User: The target is a bacterial response regulatory domain-containing protein.

Target sequence: MLLSQKESLTILIIDDEHLILDIVSEMLNFLNHRAIVTSSAHDGIELFKQKRNEIDAIIVDLIMPDMNGKECYEELRKIDPHIPIVLSTGISDAGSKEGLKNLDVLGFLEKPYTLPQLESILNKIKTADS

Starting nanobody, numbered sequentially: QVQLVESGGGLVQAGGSLRLSCAASGSISNFFLMGWYRQAPGKQREVVATSFDGGPIRYADSVKGRFTISRDNDKNTVDLQMNNLKPEDTADYYCRAVDYSSGGRLSDYWGQGTQVTVSS

A model of the two together, with the target as the first chain:
């Protein structure tokens, strides 16, 4: 694919909160996108290894019990150095984002993010124009 | 805490109309998501119509043009107007609301459901 715009994206969601997985899946479906959901960092990383070619982008939560989102990001980058990654956060000013500003991410989504916010960040993936 | 109670279900002939109502015990103006879902016998629950905060209303393809969701913040209700009903619309219909509290936690509320039967 050189300059074609993808109409439907497949997004891997990694978040330990099952309600978030359900809600984001519904948002993606209404945006005519597919969701693959995982409830732990370990399961998300393993699924990505298995289904890398099917996944267009990843949304990963920063705070998870088995592995924090930065650690998960680093593992995902070992698998694919270029896949678009969005970091999801529930803490806007609770701590410094110092360790996060050097990461190669498409952006951040602070929960609760809205349907337009999700659509806006995903539109960056769909355009090949630079 | 929010409680949701559905009403308005019943038996109707194909081509008819029904209006479902969902009454909330708390304010619905702050809900992240409000919507109607349905589950036919032996099938998985499916989305019918949802309204996300900050987003437009979305309808399942099977009901577009026939169903309309609306909110009344003064009455704390979310209604589903169902027109030109078909036998395949037969299902239990559930109201759902998702609230995002200031503690960073989502709260998921479901009604008990109201049955709609559409006869041919």

All structures and binding effects discussed here are computed, not measured.

My colleague thinks Gly55His/Leu106Val binds more poorly than the starting design. Is that so?

Model: Yes, predicted binding is worse. The binder's Leu106, in CDR3, packs against target Leu19 and Ile20, while its Gly55, in CDR2, grazes target Leu115. The variant has no reliable pose. Valine may reach too little of that hydrophobic patch, but either edit could be responsible.

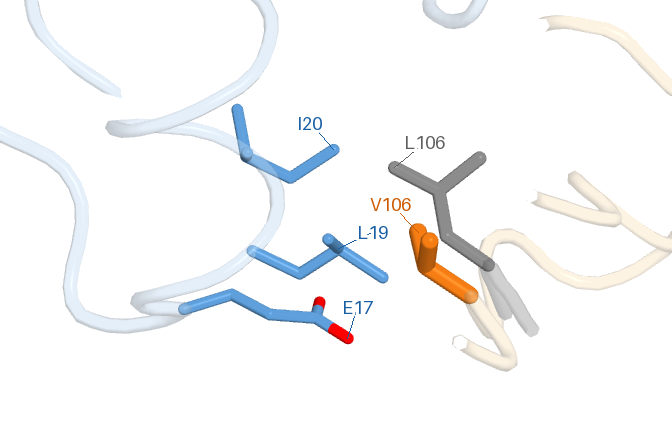
Leu106Val near target Glu17, Leu19 and Ile20, with the old side chain gray, the new orange and the target blue. The close-ups each come from a single predicted structure, whose polar contacts are dashed; the text follows the consensus of the predictions, so the two can differ.

User: Is the binder improved by Asp53Leu?

Model: It appears so in the predictions, and this becomes the parent, the design that edits build on. In CDR2, Asp53 only brushes target Thr114. Leucine packs on the target's Pro112 and Thr114 and forms a backbone-to-backbone hydrogen bond with Leu115. This largely nonpolar loop probably suits a hydrocarbon better than a charge, even though binder Arg96 loses its salt bridge to target Asp22.

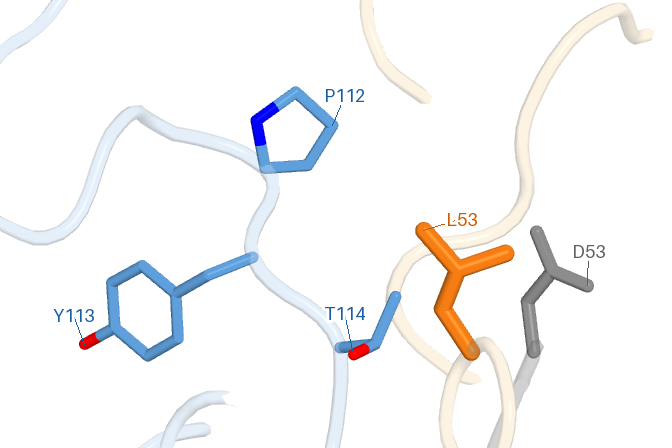
Asp53Leu beside target Pro112, Tyr113 and Thr114.

User: Claim: Gly55Ala/Arg58Lys and the parent bind about equally. True or false?

Model: False; the variant is predicted to bind better and becomes the parent. Alanine's methyl group packs on target Leu115, which glycine hardly reaches. Lys58, also in CDR2, keeps arginine's packing on target Phe30 and adds a hydrogen bond to its backbone. Either could help.

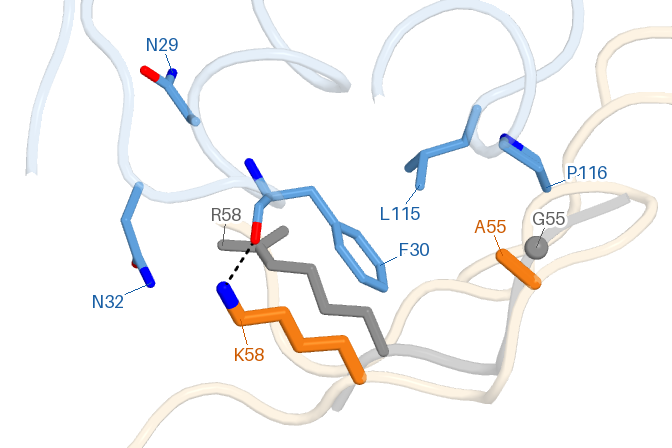
Gly55Ala/Arg58Lys with target Asn29, Phe30, Asn32, Leu115 and Pro116.

User: Would Arg96His strengthen the grip?

Model: No, the modelled grip weakens greatly, and no dependable pose remains. In the parent, CDR3's Arg96 forms salt bridges with target Asp22 and Glu26. Histidine is shorter and mostly uncharged, so it probably cannot serve this acidic patch.

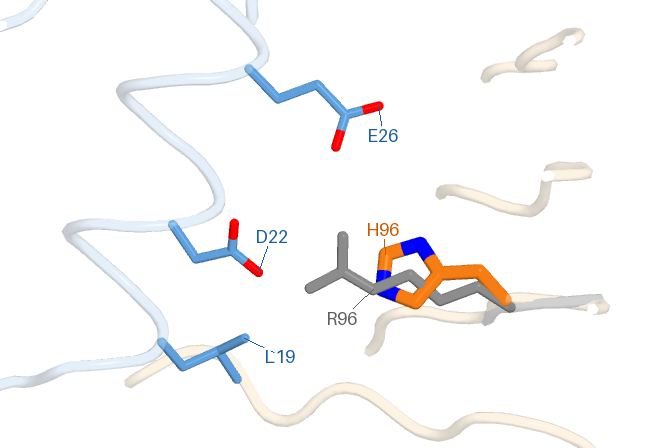
Arg96His, overlaid on the parent's pose, with target Leu19, Asp22 and Glu26.

User: How would binding shift with Phe32Val/Gly54Val?

Model: It is expected to weaken sharply. The binder's Phe32, in CDR1, lies against target Met27, Pro112, Tyr113 and Thr114, while Gly54 skims target Pro116. The variant cannot be placed with confidence. Losing the ring could leave a gap, or Val54 could strain CDR2.

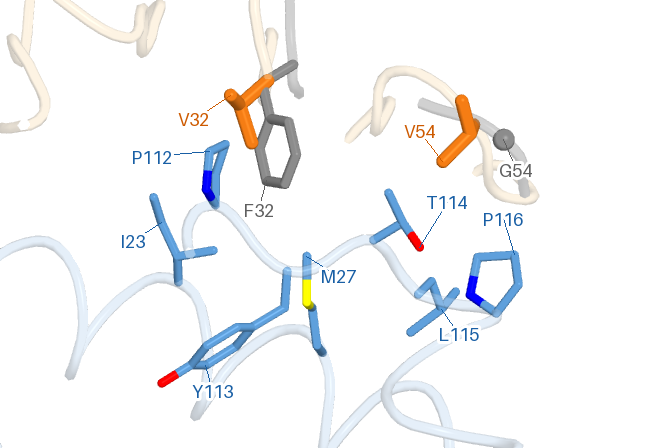
Phe32Val/Gly54Val near target Ile23, Met27 and Pro112 through Pro116.

User: Does Ala55Phe undermine what the parent does well?

Model: Yes, predicted binding falls. Alanine touches target Leu115, and phenylalanine adds Phe30 and Pro116. However, the binder's Phe32 loses target Pro112, Tyr113 and Thr114. The bulky ring seems to make its contacts at the expense of a more valuable patch.

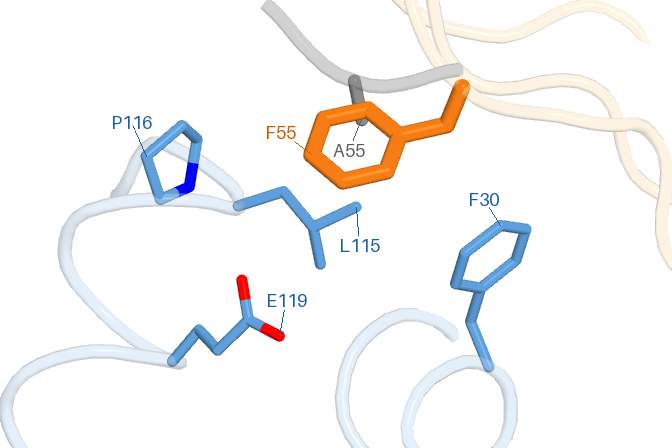
Ala55Phe with target Phe30, Leu115, Pro116 and Glu119.

User: My colleague expects Lys58Pro/Tyr100His to bind more poorly than the parent. Do you agree?

Model: Yes, it is predicted to be weaker. Proline still packs on target Phe30 but cannot donate lysine's hydrogen bond. His100, in CDR3, rests on target Pro112 as tyrosine does. Binder Val47, Thr50 and Phe52 also lose contact with target Glu26. These losses may explain the drop, though neither edit is isolated.

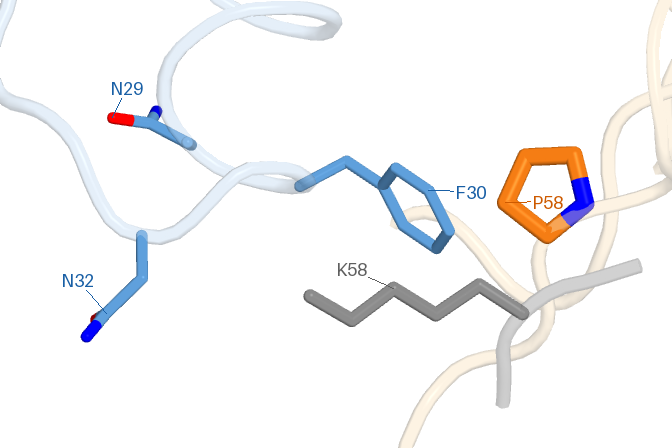
Lys58Pro beside target Asn29, Phe30 and Asn32.

User: Is the binder improved by Pro56Ile/Leu106Trp?

Model: It appears not; computed binding is far worse, with no trustworthy pose. In the parent, Leu106 fits against target Leu19, Ile20 and Pro112, and Pro56 grazes target Phe30. Tryptophan may be too large, or CDR2 may need proline's rigidity.

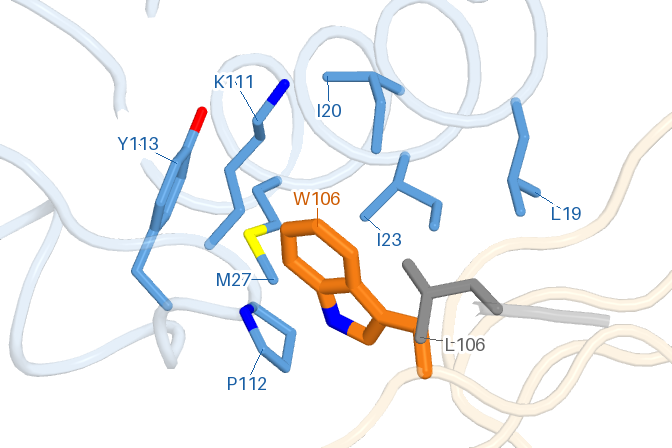
Leu106Trp among target Leu19, Ile20, Ile23, Met27 and Lys111 through Tyr113.

User: Claim: Phe32Ile/Phe52Arg binds about as well as the parent. True or false?

Model: False; it is predicted to bind far worse and finds no convincing pose. Both aromatic rings go: Phe32 from the target's Pro112 loop, and CDR2's Phe52 from target Glu26, Met27, Phe30 and Leu115. Arginine might pair with Glu26, but the remaining neighbours are hydrophobic and probably suit a charge poorly.

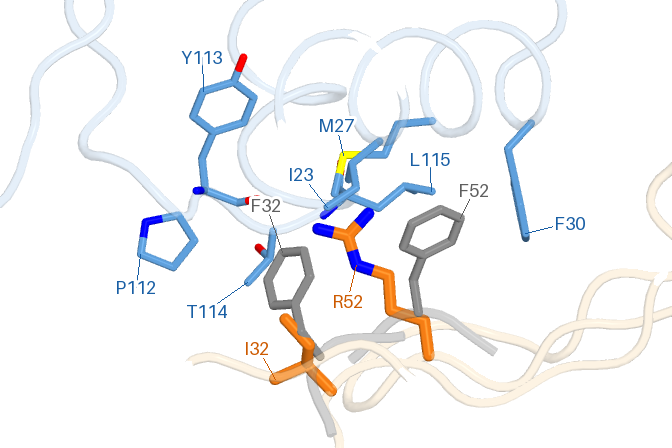
Phe32Ile/Phe52Arg, overlaid on the parent's pose, with target Ile23, Met27, Phe30 and Pro112 through Leu115.

User: Would Phe52Arg/Gly54Phe strengthen the grip?

Model: No, the predicted grip is much weaker, and the pose is again uncertain. Keeping binder Phe32 does not rescue the design. That casts suspicion on Arg52, although a large ring replacing Gly54, next to target Pro116, could also be disruptive.

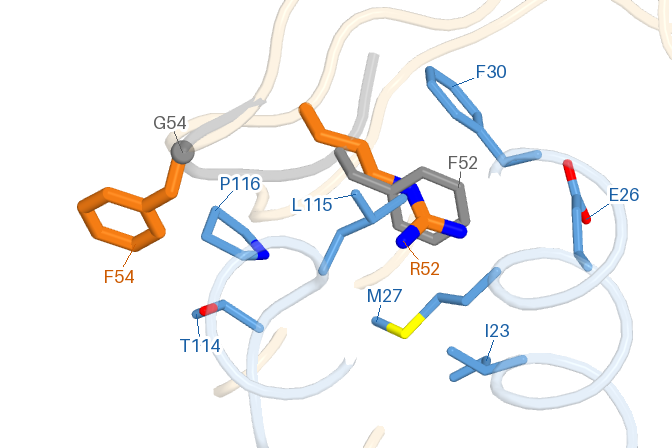
Phe52Arg/Gly54Phe, overlaid on the parent's pose, with target Ile23, Glu26, Met27, Phe30 and Thr114 through Pro116.

User: How would binding shift with Phe52Leu/Lys58Ile?

Model: It would likely weaken a great deal, according to the model. Leu52 only brushes target Met27, giving up phenylalanine's broad packing. Ile58 stays on target Phe30 but loses the hydrogen bond. Hydrophobicity alone seems insufficient at these positions, though their effects cannot be separated.

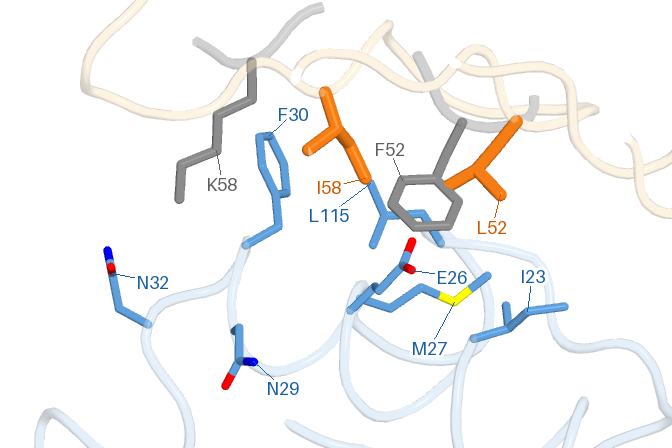
Phe52Leu/Lys58Ile with target Ile23, Glu26, Met27, Asn29, Phe30, Asn32 and Leu115.

User: Does Phe52Tyr/Ser107Gly undermine the parent's binding?

Model: Yes, severely in the prediction, and the pose shifts. Tyr52 leaves target Glu26, Phe30 and Leu115, packs on Ile23, Met27 and Tyr113, and hydrogen-bonds to Tyr113's backbone. Binder Phe32 loses much of its packing, and Gly107 loses serine's faint contact with target Leu19. The hydroxyl may draw the ring out of place, or glycine may loosen CDR3.

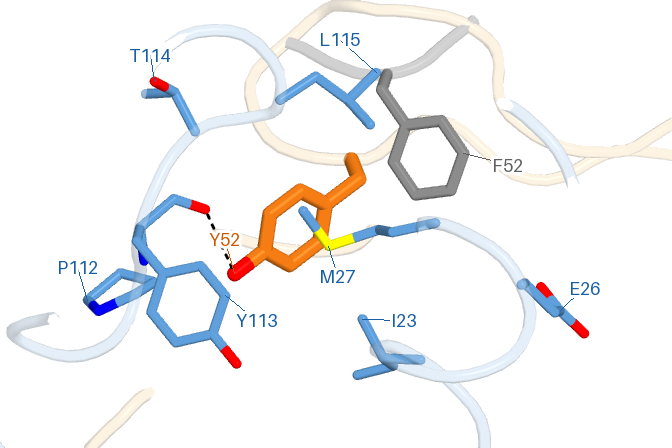
Phe52Tyr with target Ile23, Glu26, Met27 and Pro112 through Leu115.

User: My colleague thinks Phe52Trp/Tyr100Val binds more poorly than the parent. Is that true?

Model: No, it is predicted to bind more strongly and becomes the parent. Trp52 keeps phenylalanine's contacts with target Glu26, Met27, Phe30 and Leu115 and also reaches Ile23. Val100 only grazes target Pro112, where tyrosine packs firmly. The larger ring plausibly fills the hydrophobic surface better, but the gain belongs to the pair.

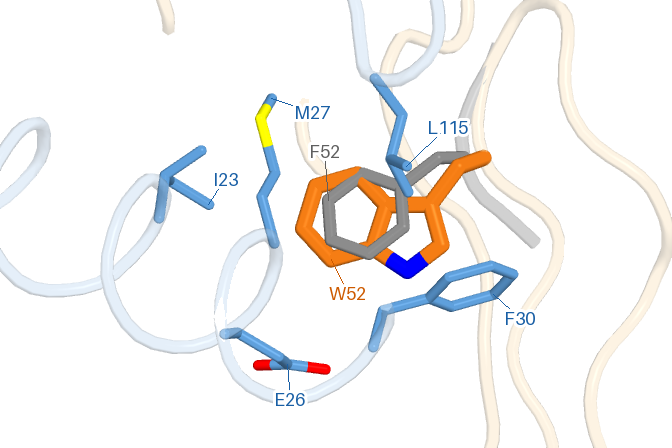
Phe52Trp with target Ile23, Glu26, Met27, Phe30 and Leu115.

User: Is the binder improved by Phe32Asn?

Model: It appears not; predicted binding drops steeply and no reliable pose survives. A small polar amide probably cannot replace the ring against target Pro112, Tyr113 and Thr114. This single edit shows that the position matters in its own right, consistent with the valine and isoleucine designs.

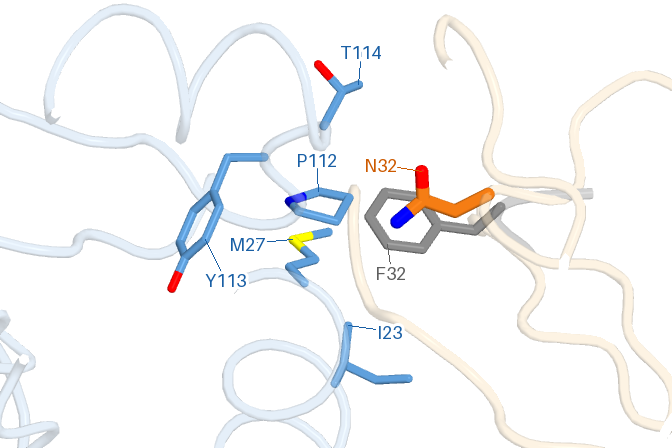
Phe32Asn near target Ile23, Met27 and Pro112 through Thr114.

User: Claim: Leu33Pro and the parent bind about equally. True or false?

Model: False; modelled binding is far worse, with no clear pose. Binder Leu33 only skims target Ile23 and Glu26, so lost contacts hardly explain this. Proline may distort the CDR1 backbone that positions the neighbouring Phe32.

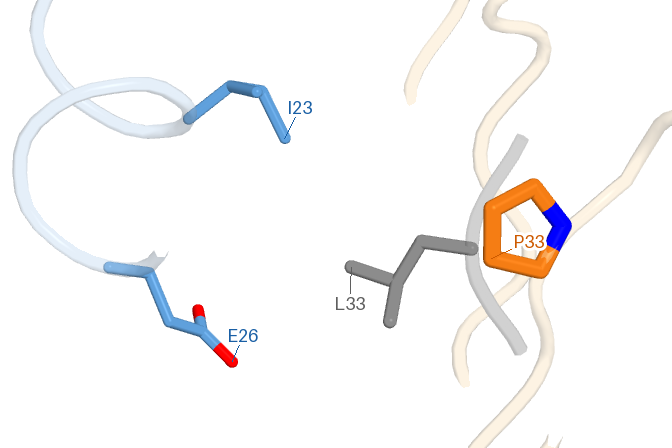
Leu33Pro, overlaid on the parent's pose, with target Ile23 and Glu26.

User: Would Arg105Val strengthen the grip?

Model: No, predicted binding stays roughly where it is, and the parent is kept. Neither side chain makes a lasting target contact from this CDR3 position, which probably explains the tolerance.

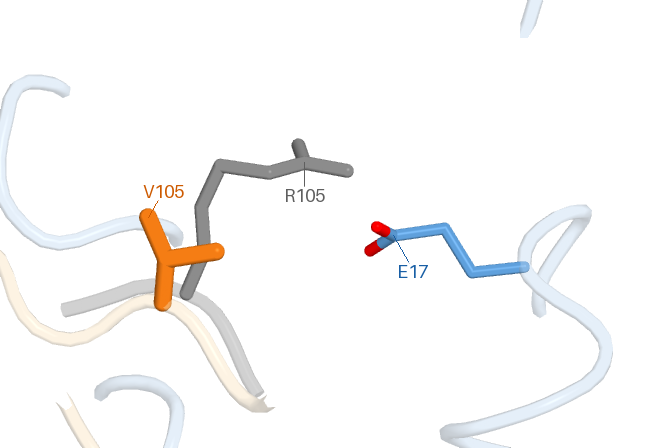
Arg105Val near target Glu17.

User: Which design comes out best, and what does this target want?

Model: The best carries Phe52Trp/Asp53Leu/Gly55Ala/Arg58Lys/Tyr100Val. It is predicted to bind far better than the start, with moderate confidence in the interface.

Its sequence is: QVQLVESGGGLVQAGGSLRLSCAASGSISNFFLMGWYRQAPGKQREVVATSWLGAPIKYADSVKGRFTISRDNDKNTVDLQMNNLKPEDTADYYCRAVDVSSGGRLSDYWGQGTQVTVSS

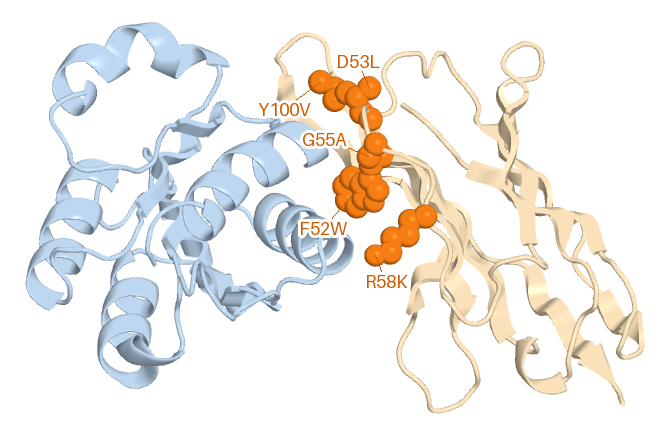
The final complex, with the target pale blue, the binder pale orange and side chains that differ from the start as orange spheres.

The predictions favor aromatic packing beside a salt-bridge anchor. On the binder, that means Phe32 against the target's Pro112 to Thr114 loop, a large ring such as Trp52 across target Ile23, Met27, Phe30 and Leu115, and a long, positive Arg96 facing target Asp22 and Glu26. Around these, they favor nonpolar Leu53 by target Thr114, small Ala55 on target Leu115, and Lys58 hydrogen-bonding to the backbone of target Phe30.

They disfavor asparagine at binder position 32, proline at 33, phenylalanine at 55 and histidine at 96. Designs with arginine, leucine or tyrosine at 52, or replacing Gly54 or Leu106, also fare poorly, though each carries a second edit that could be to blame.